Interviewer: What surface of the target does the binder cover?

Designer: The target is an acetolactate synthase sequence from Oxalobacteraceae, possibly a single domain. The binder, a nanobody, covers one side of a helix, the neighbouring strands and nearby loops. All structures and outcomes here come from computation rather than experiment.

Interviewer: The target sequence is: MLITVDTDRVIELRRLVARACGNRLSFLRMQPIEHASRMQVWLRVREPGVQRVIDAVTRALPAAQLGRVVPA

The starting nanobody is: DVQLVESGGGLVQPGGSLRLSCAASGRTSSIFFMGWFRQAPGKEREFIGAIIWNDGPTYYALSEYGRFTISRDNSKNTLYLQMNSLRPEDTAVYYCAALAYSSSGGDTFIEYWGQGTLVTVSS

The two are predicted to dock like this:
Amino acid sequence: MLITVDTDRVIELRRLVARACGNRLSFLRMQPIEHASRMQVWLRVREPGVQRVIDAVTRALPAAQLGRVVPA
Amino acid sequence: DVQLVESGGGLVQPGGSLRLSCAASGRTSSIFFMGWFRQAPGKEREFIGAIIWNDGPTYYALSEYGRFTISRDNSKNTLYLQMNSLRPEDTAVYYCAALAYSSSGGDTFIEYWGQGTLVTVSS
Repeated sequence: MLITVDTDRVIELRRLVARACGNRLSFLRMQPIEHASRMQVWLRVREPGVQRVIDAVTRALPAAQLGRVVPA
Repeated sequence: DVQLVESGGGLVQPGGSLRLSCAASGRTSSIFFMGWFRQAPGKEREFIGAIIWNDGPTYYALSEYGRFTISRDNSKNTLYLQMNSLRPEDTAVYYCAALAYSSSGGDTFIEYWGQGTLVTVSS
């Protein structure tokens, strides 16, 4: 699962994912893009954690871009 | 663990300048992100800027404040925030924060925060 956010929201994004997933989060990586103005965040989440992340991010960070969801 | 300690806060007149310091200790080589935030009473915490270490070059992410700059010392253990042309609206607690790679998982970041340093801009 890929999420792209403004760098000023990256700590908030991490907190949202941690709350939504708990033990279901096994992988989180960050890659700066656009001269670190934005961050690509790669997640591996067990079901049903994917939908919980989508719901939390859509509600709290509407400017975030939700990308490709890849089955674990 | 990583420990972050802010310093340099205080009372300053409008138009003045302050330089804040954030001293990092512990497992500082694992830090991916180290930055400044502030929170005024009754307001949400606001991002100011950060330094980001990737496997290649070092990046600086800045808010669009022209009055503030971020720098570091050569050891990468101290992050600075230079604040110029200060205004009463800049009155807040200024926090240093870091994201560090987890040594146990390698796949997950650990979030660290300092205790904050108060900046008051008032005549």

Numbering is sequential along each chain, with no antibody scheme. Each edit changes the template, the best binder so far. What does T108I in CDR3 do?

Designer: It scores below the template. T108 only grazes target L28, and with isoleucine the nanobody has no reliable placement. So faint a contact doesn't explain the drop.

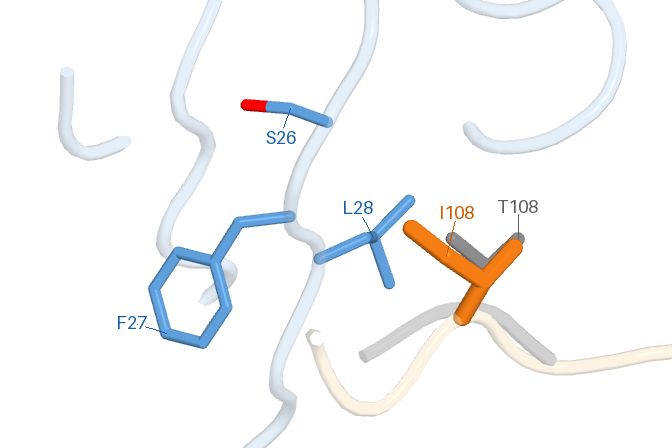
T108I beside target S26, F27 and L28, with the old side chain gray, the new one orange and target residues blue. Here and below, any dashes link polar atoms that lie close in one sampled model; a bond that most other predictions lack is treated as absent in the text.

Interviewer: And S102N, in the same loop?

Designer: It scores about level with the template, so it isn't kept. Neither side chain touches the target consistently. Binder I52 loses its contact with target P32, at no evident cost.

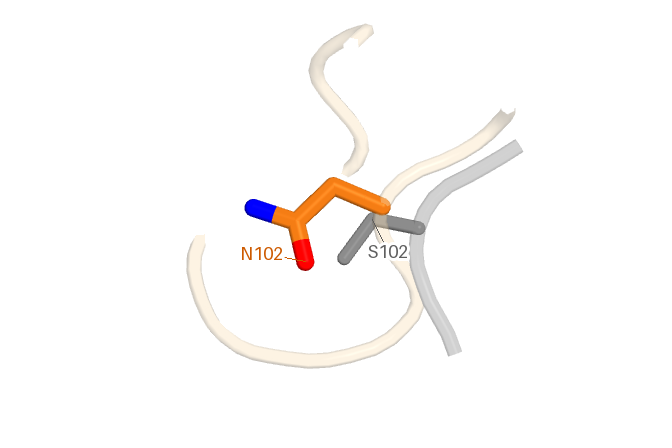
S102N, with no target residue near enough to draw.

Interviewer: What about L99Q in CDR3?

Designer: That variant scores far below the template. L99 rests against target I11 and M30, between helix and strand, while glutamine yields no dependable pose. A polar amide probably suits these greasy neighbours poorly.

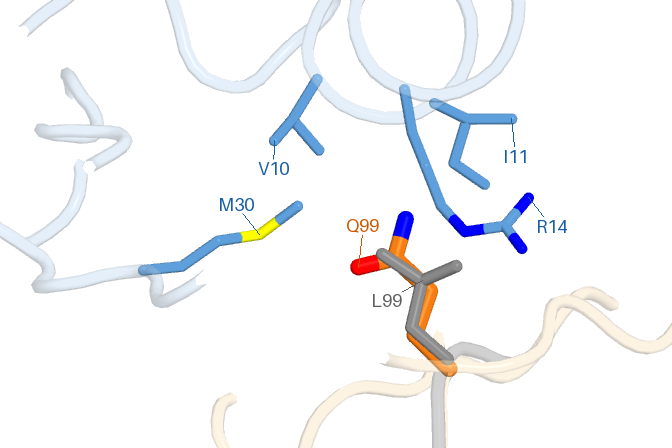
L99Q laid onto the template's pose, with target V10, I11, R14 and M30.

Interviewer: How does F33L in CDR1 fare?

Designer: It also scores far below. F33 lies against V10 and I11 on the target helix, and with leucine the docking becomes uncertain. Hydrophobicity alone seems insufficient here.

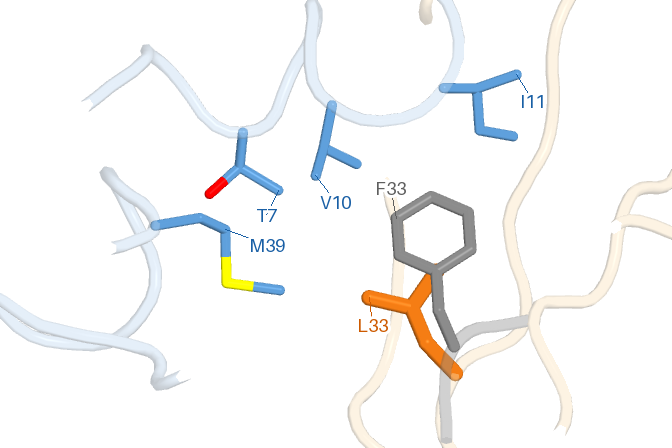
F33L laid onto the template's pose, with target T7, V10, I11 and M39.

Interviewer: And next door, F32W?

Designer: Tryptophan scores below the template. F32 fits against target M30, P32 and M39, whereas the variant cannot be placed with confidence. The larger ring may be too bulky for that nonpolar patch.

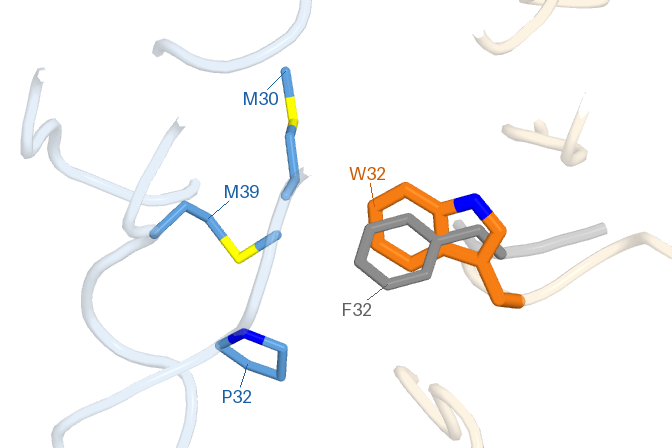
F32W beside target M30, P32 and M39.

Interviewer: What happens with E111L in CDR3?

Designer: It scores far below the template. E111 touches target I11 and R15 and forms salt bridges with target R14 and R15. Leucine cannot pair with those positive charges, which may be why no clear pose emerges on this template.

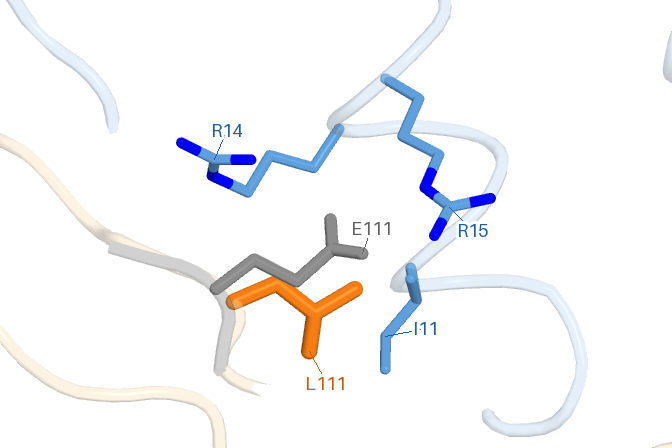
E111L laid onto the template's pose, with target I11, R14 and R15.

Interviewer: And E111A?

Designer: Alanine scores far below too, again without a reliable pose. It likewise removes the charge, and its small size suggests that crowding by leucine isn't the whole explanation.

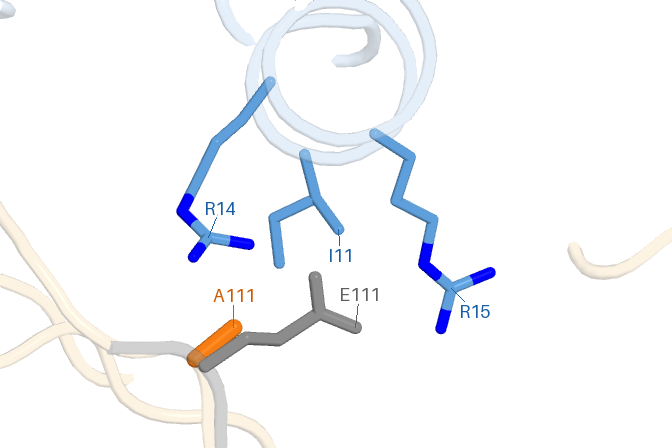
E111A laid onto the template's pose, with target I11, R14 and R15.

Interviewer: What does Y59R do in CDR2?

Designer: It scores below the template. Y59 lies against target P32 and the target loop residues H35 and A36. Arginine leaves the placement uncertain, perhaps because a flexible, charged chain replaces a flat packing surface.

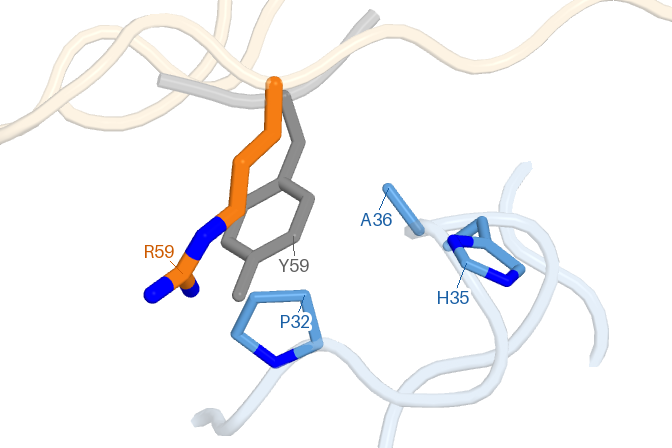
Y59R beside target P32, H35 and A36.

Interviewer: How about N54V, also in CDR2?

Designer: This variant scores below the template. N54 touches target P32, and valine gives no trustworthy arrangement. Its branching or lack of polarity could matter, but that contact doesn't settle it.

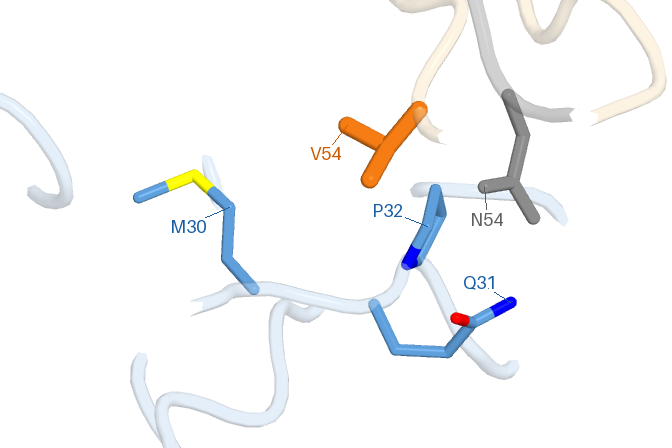
N54V beside target M30, Q31 and P32.

Interviewer: And F109K in CDR3?

Designer: Lysine scores below the template. F109 leans on target L28, R29 and M30, and its backbone hydrogen-bonds to target R14. The variant has no settled pose, possibly because it brings a positive charge near those arginines.

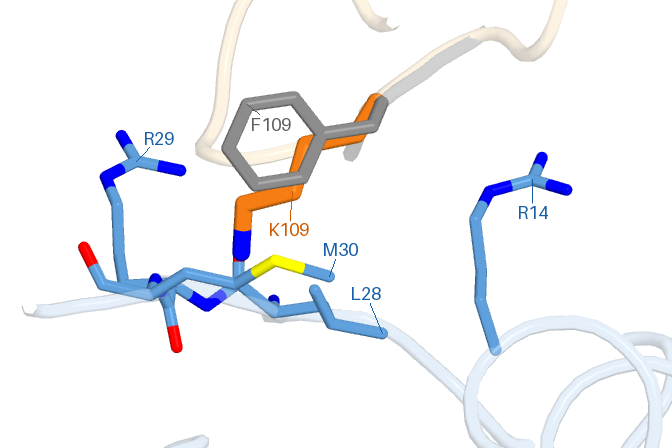
F109K laid onto the template's pose, with target R14, L28, R29 and M30.

Interviewer: Back in CDR1, what about F33V?

Designer: It scores far below the template. No dependable pose replaces the ring's packing against target V10 and I11. Taken with leucine, this suggests that smaller aliphatic side chains cannot cover the helix as phenylalanine does.

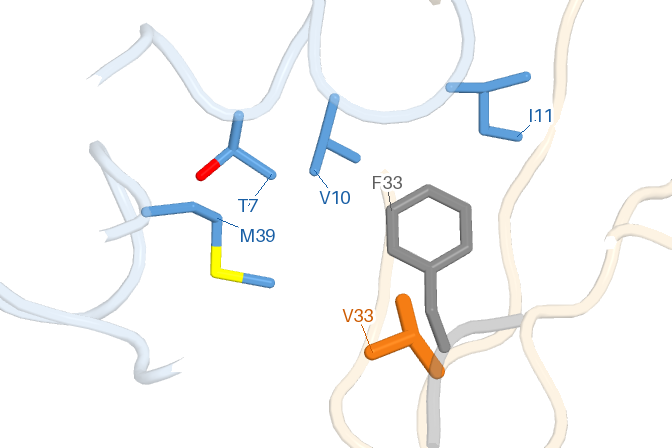
F33V laid onto the template's pose, with target T7, V10, I11 and M39.

Interviewer: And F32Q?

Designer: Glutamine scores far below the template. It offers a polar group where F32 meets target M30, P32 and M39, and the docking is unresolved. Since tryptophan costs less, the patch seems to prefer a nonpolar ring, ideally of phenylalanine's size.

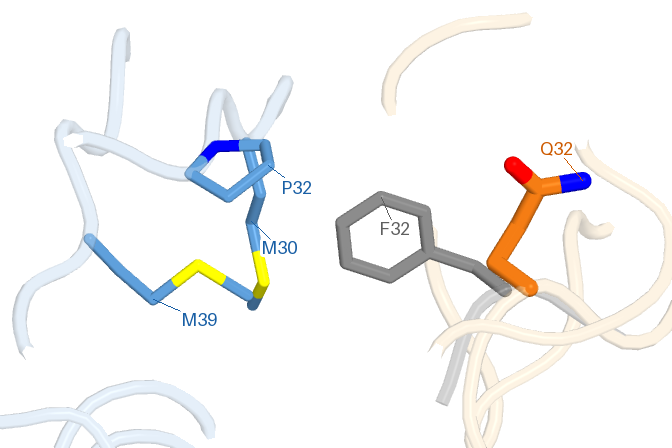
F32Q laid onto the template's pose, with target M30, P32 and M39.

Interviewer: What comes of Y101F in CDR3?

Designer: It scores below the template. Y101 has no consistent target contact here, yet removing its hydroxyl leaves the pose in doubt. The template's contacts don't explain this.

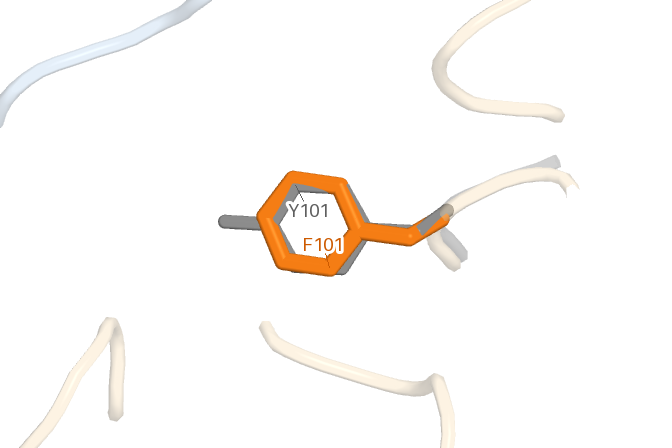
Y101F laid onto the template's pose, with no target residue near enough to draw.

Interviewer: How does F109A fare?

Designer: It scores far above the template and takes its place. Alanine gives up the ring's contacts with target L28, R29 and M30, keeps the backbone hydrogen bond to target R14, and now nestles against that arginine. Meanwhile, binder Y101 settles against target R29 and hydrogen-bonds to the backbone of target M30. A small side chain plausibly makes room for CDR3 to fit the strand, as neither phenylalanine nor the long lysine would.

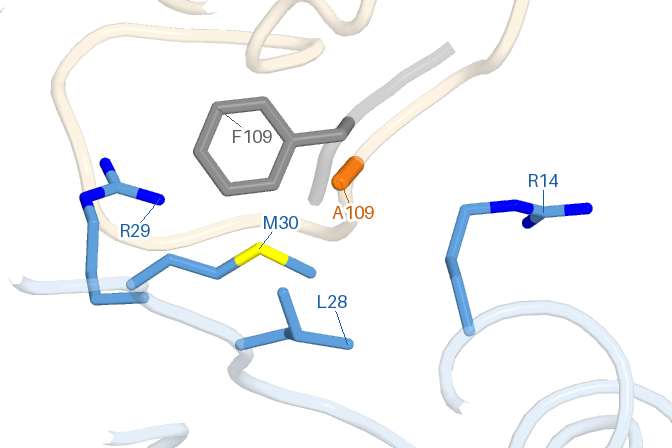
F109A beside target R14, L28, R29 and M30.

Interviewer: With A109 in the template, what does T108I do?

Designer: It scores above the template and is carried forward. T108 now touches target L25, and isoleucine extends that contact across target L25, S26 and F27. Binder D55 gains a salt bridge with target R29. Binder A109 stops resting against target R14 but gains a backbone-to-backbone hydrogen bond with target L28.

The same edit scores below the template when F109 is present, so its value depends on its neighbour. Alanine probably lets the loop sit where the extra nonpolar surface is useful.

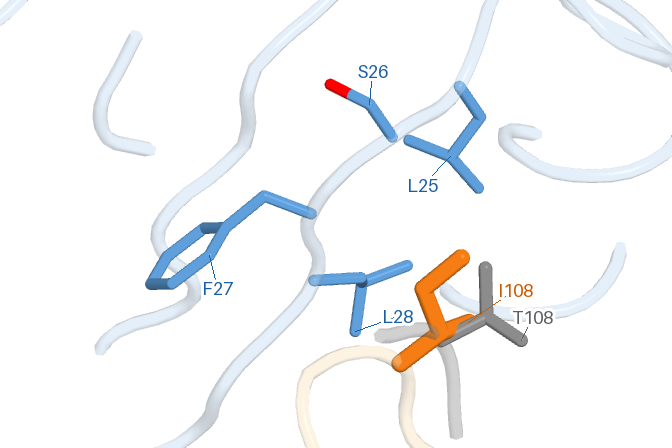
T108I beside target L25, S26, F27 and L28.

Interviewer: What about Y101I?

Designer: That scores below the new template. Isoleucine still touches target R29, but tyrosine's hydrogen bond to the backbone of target M30 is gone. The hydroxyl likely matters, which would also fit Y101F, although the starting model shows no such steady bond.

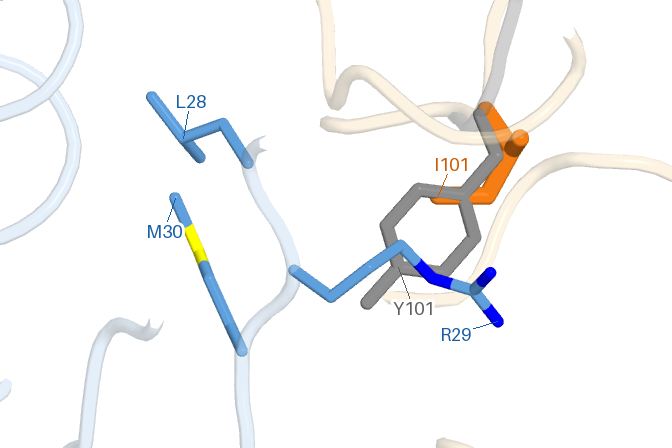
Y101I beside target L28, R29 and M30.

Interviewer: And E111S?

Designer: It scores about level with the template, so E111 stays. Serine keeps the contact with target I11 but loses the packing and salt bridges with target R14 and R15. Binder R45 also no longer sits near the like-charged target R15, which may offset the loss.

So those salt bridges aren't always needed. The refitted CDR3 may depend on them less, or polar serine may suit the site better than leucine or alanine. Because the templates differ, these variants can't separate the explanations.

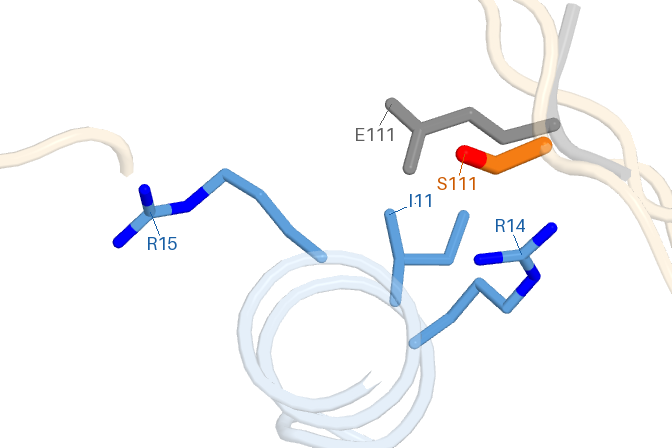
E111S beside target I11, R14 and R15.

Interviewer: Which design is best overall?

Designer: The one carrying F109A and T108I. It scores far above the start, and its interface is predicted with confidence.

Its sequence is: DVQLVESGGGLVQPGGSLRLSCAASGRTSSIFFMGWFRQAPGKEREFIGAIIWNDGPTYYALSEYGRFTISRDNSKNTLYLQMNSLRPEDTAVYYCAALAYSSSGGDIAIEYWGQGTLVTVSS

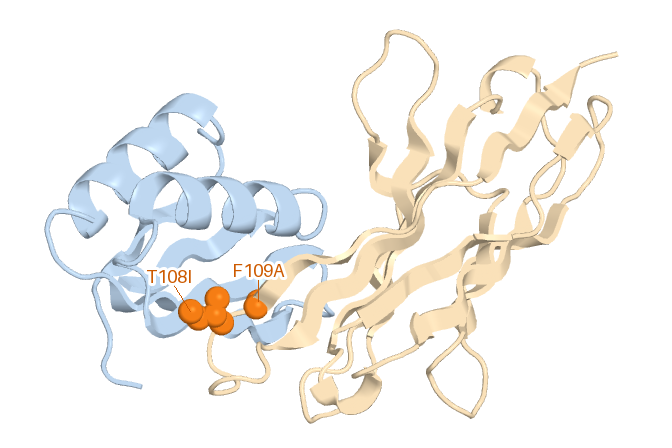
The final complex, with the target pale blue, the binder pale orange and the side chains changed by T108I and F109A as orange spheres.

Interviewer: What does this target want from a binder?

Designer: The predictions favor a CDR3 that lies along the target strand and hydrogen-bonds to its backbone. That means a small A109, a nonpolar I108 once that alanine is present, and Y101 reaching target M30. They also favor keeping the binder's hydrophobic centre, with F33 on target V10 and I11, L99 between target I11 and M30, and F32 on target M30. Around target P32, they prefer the binder's aromatic Y59 and polar N54 to the replacements tried.

They disfavor glutamine at binder positions 32 and 99, a larger ring at 32, smaller aliphatic side chains at 33, losing the hydroxyl at 101, arginine at 59, and bulk or positive charge at 109. At binder position 111, facing the target's arginines, glutamate fits and serine is tolerated in the final design, while leucine and alanine are predicted to weaken the starting design's binding sharply.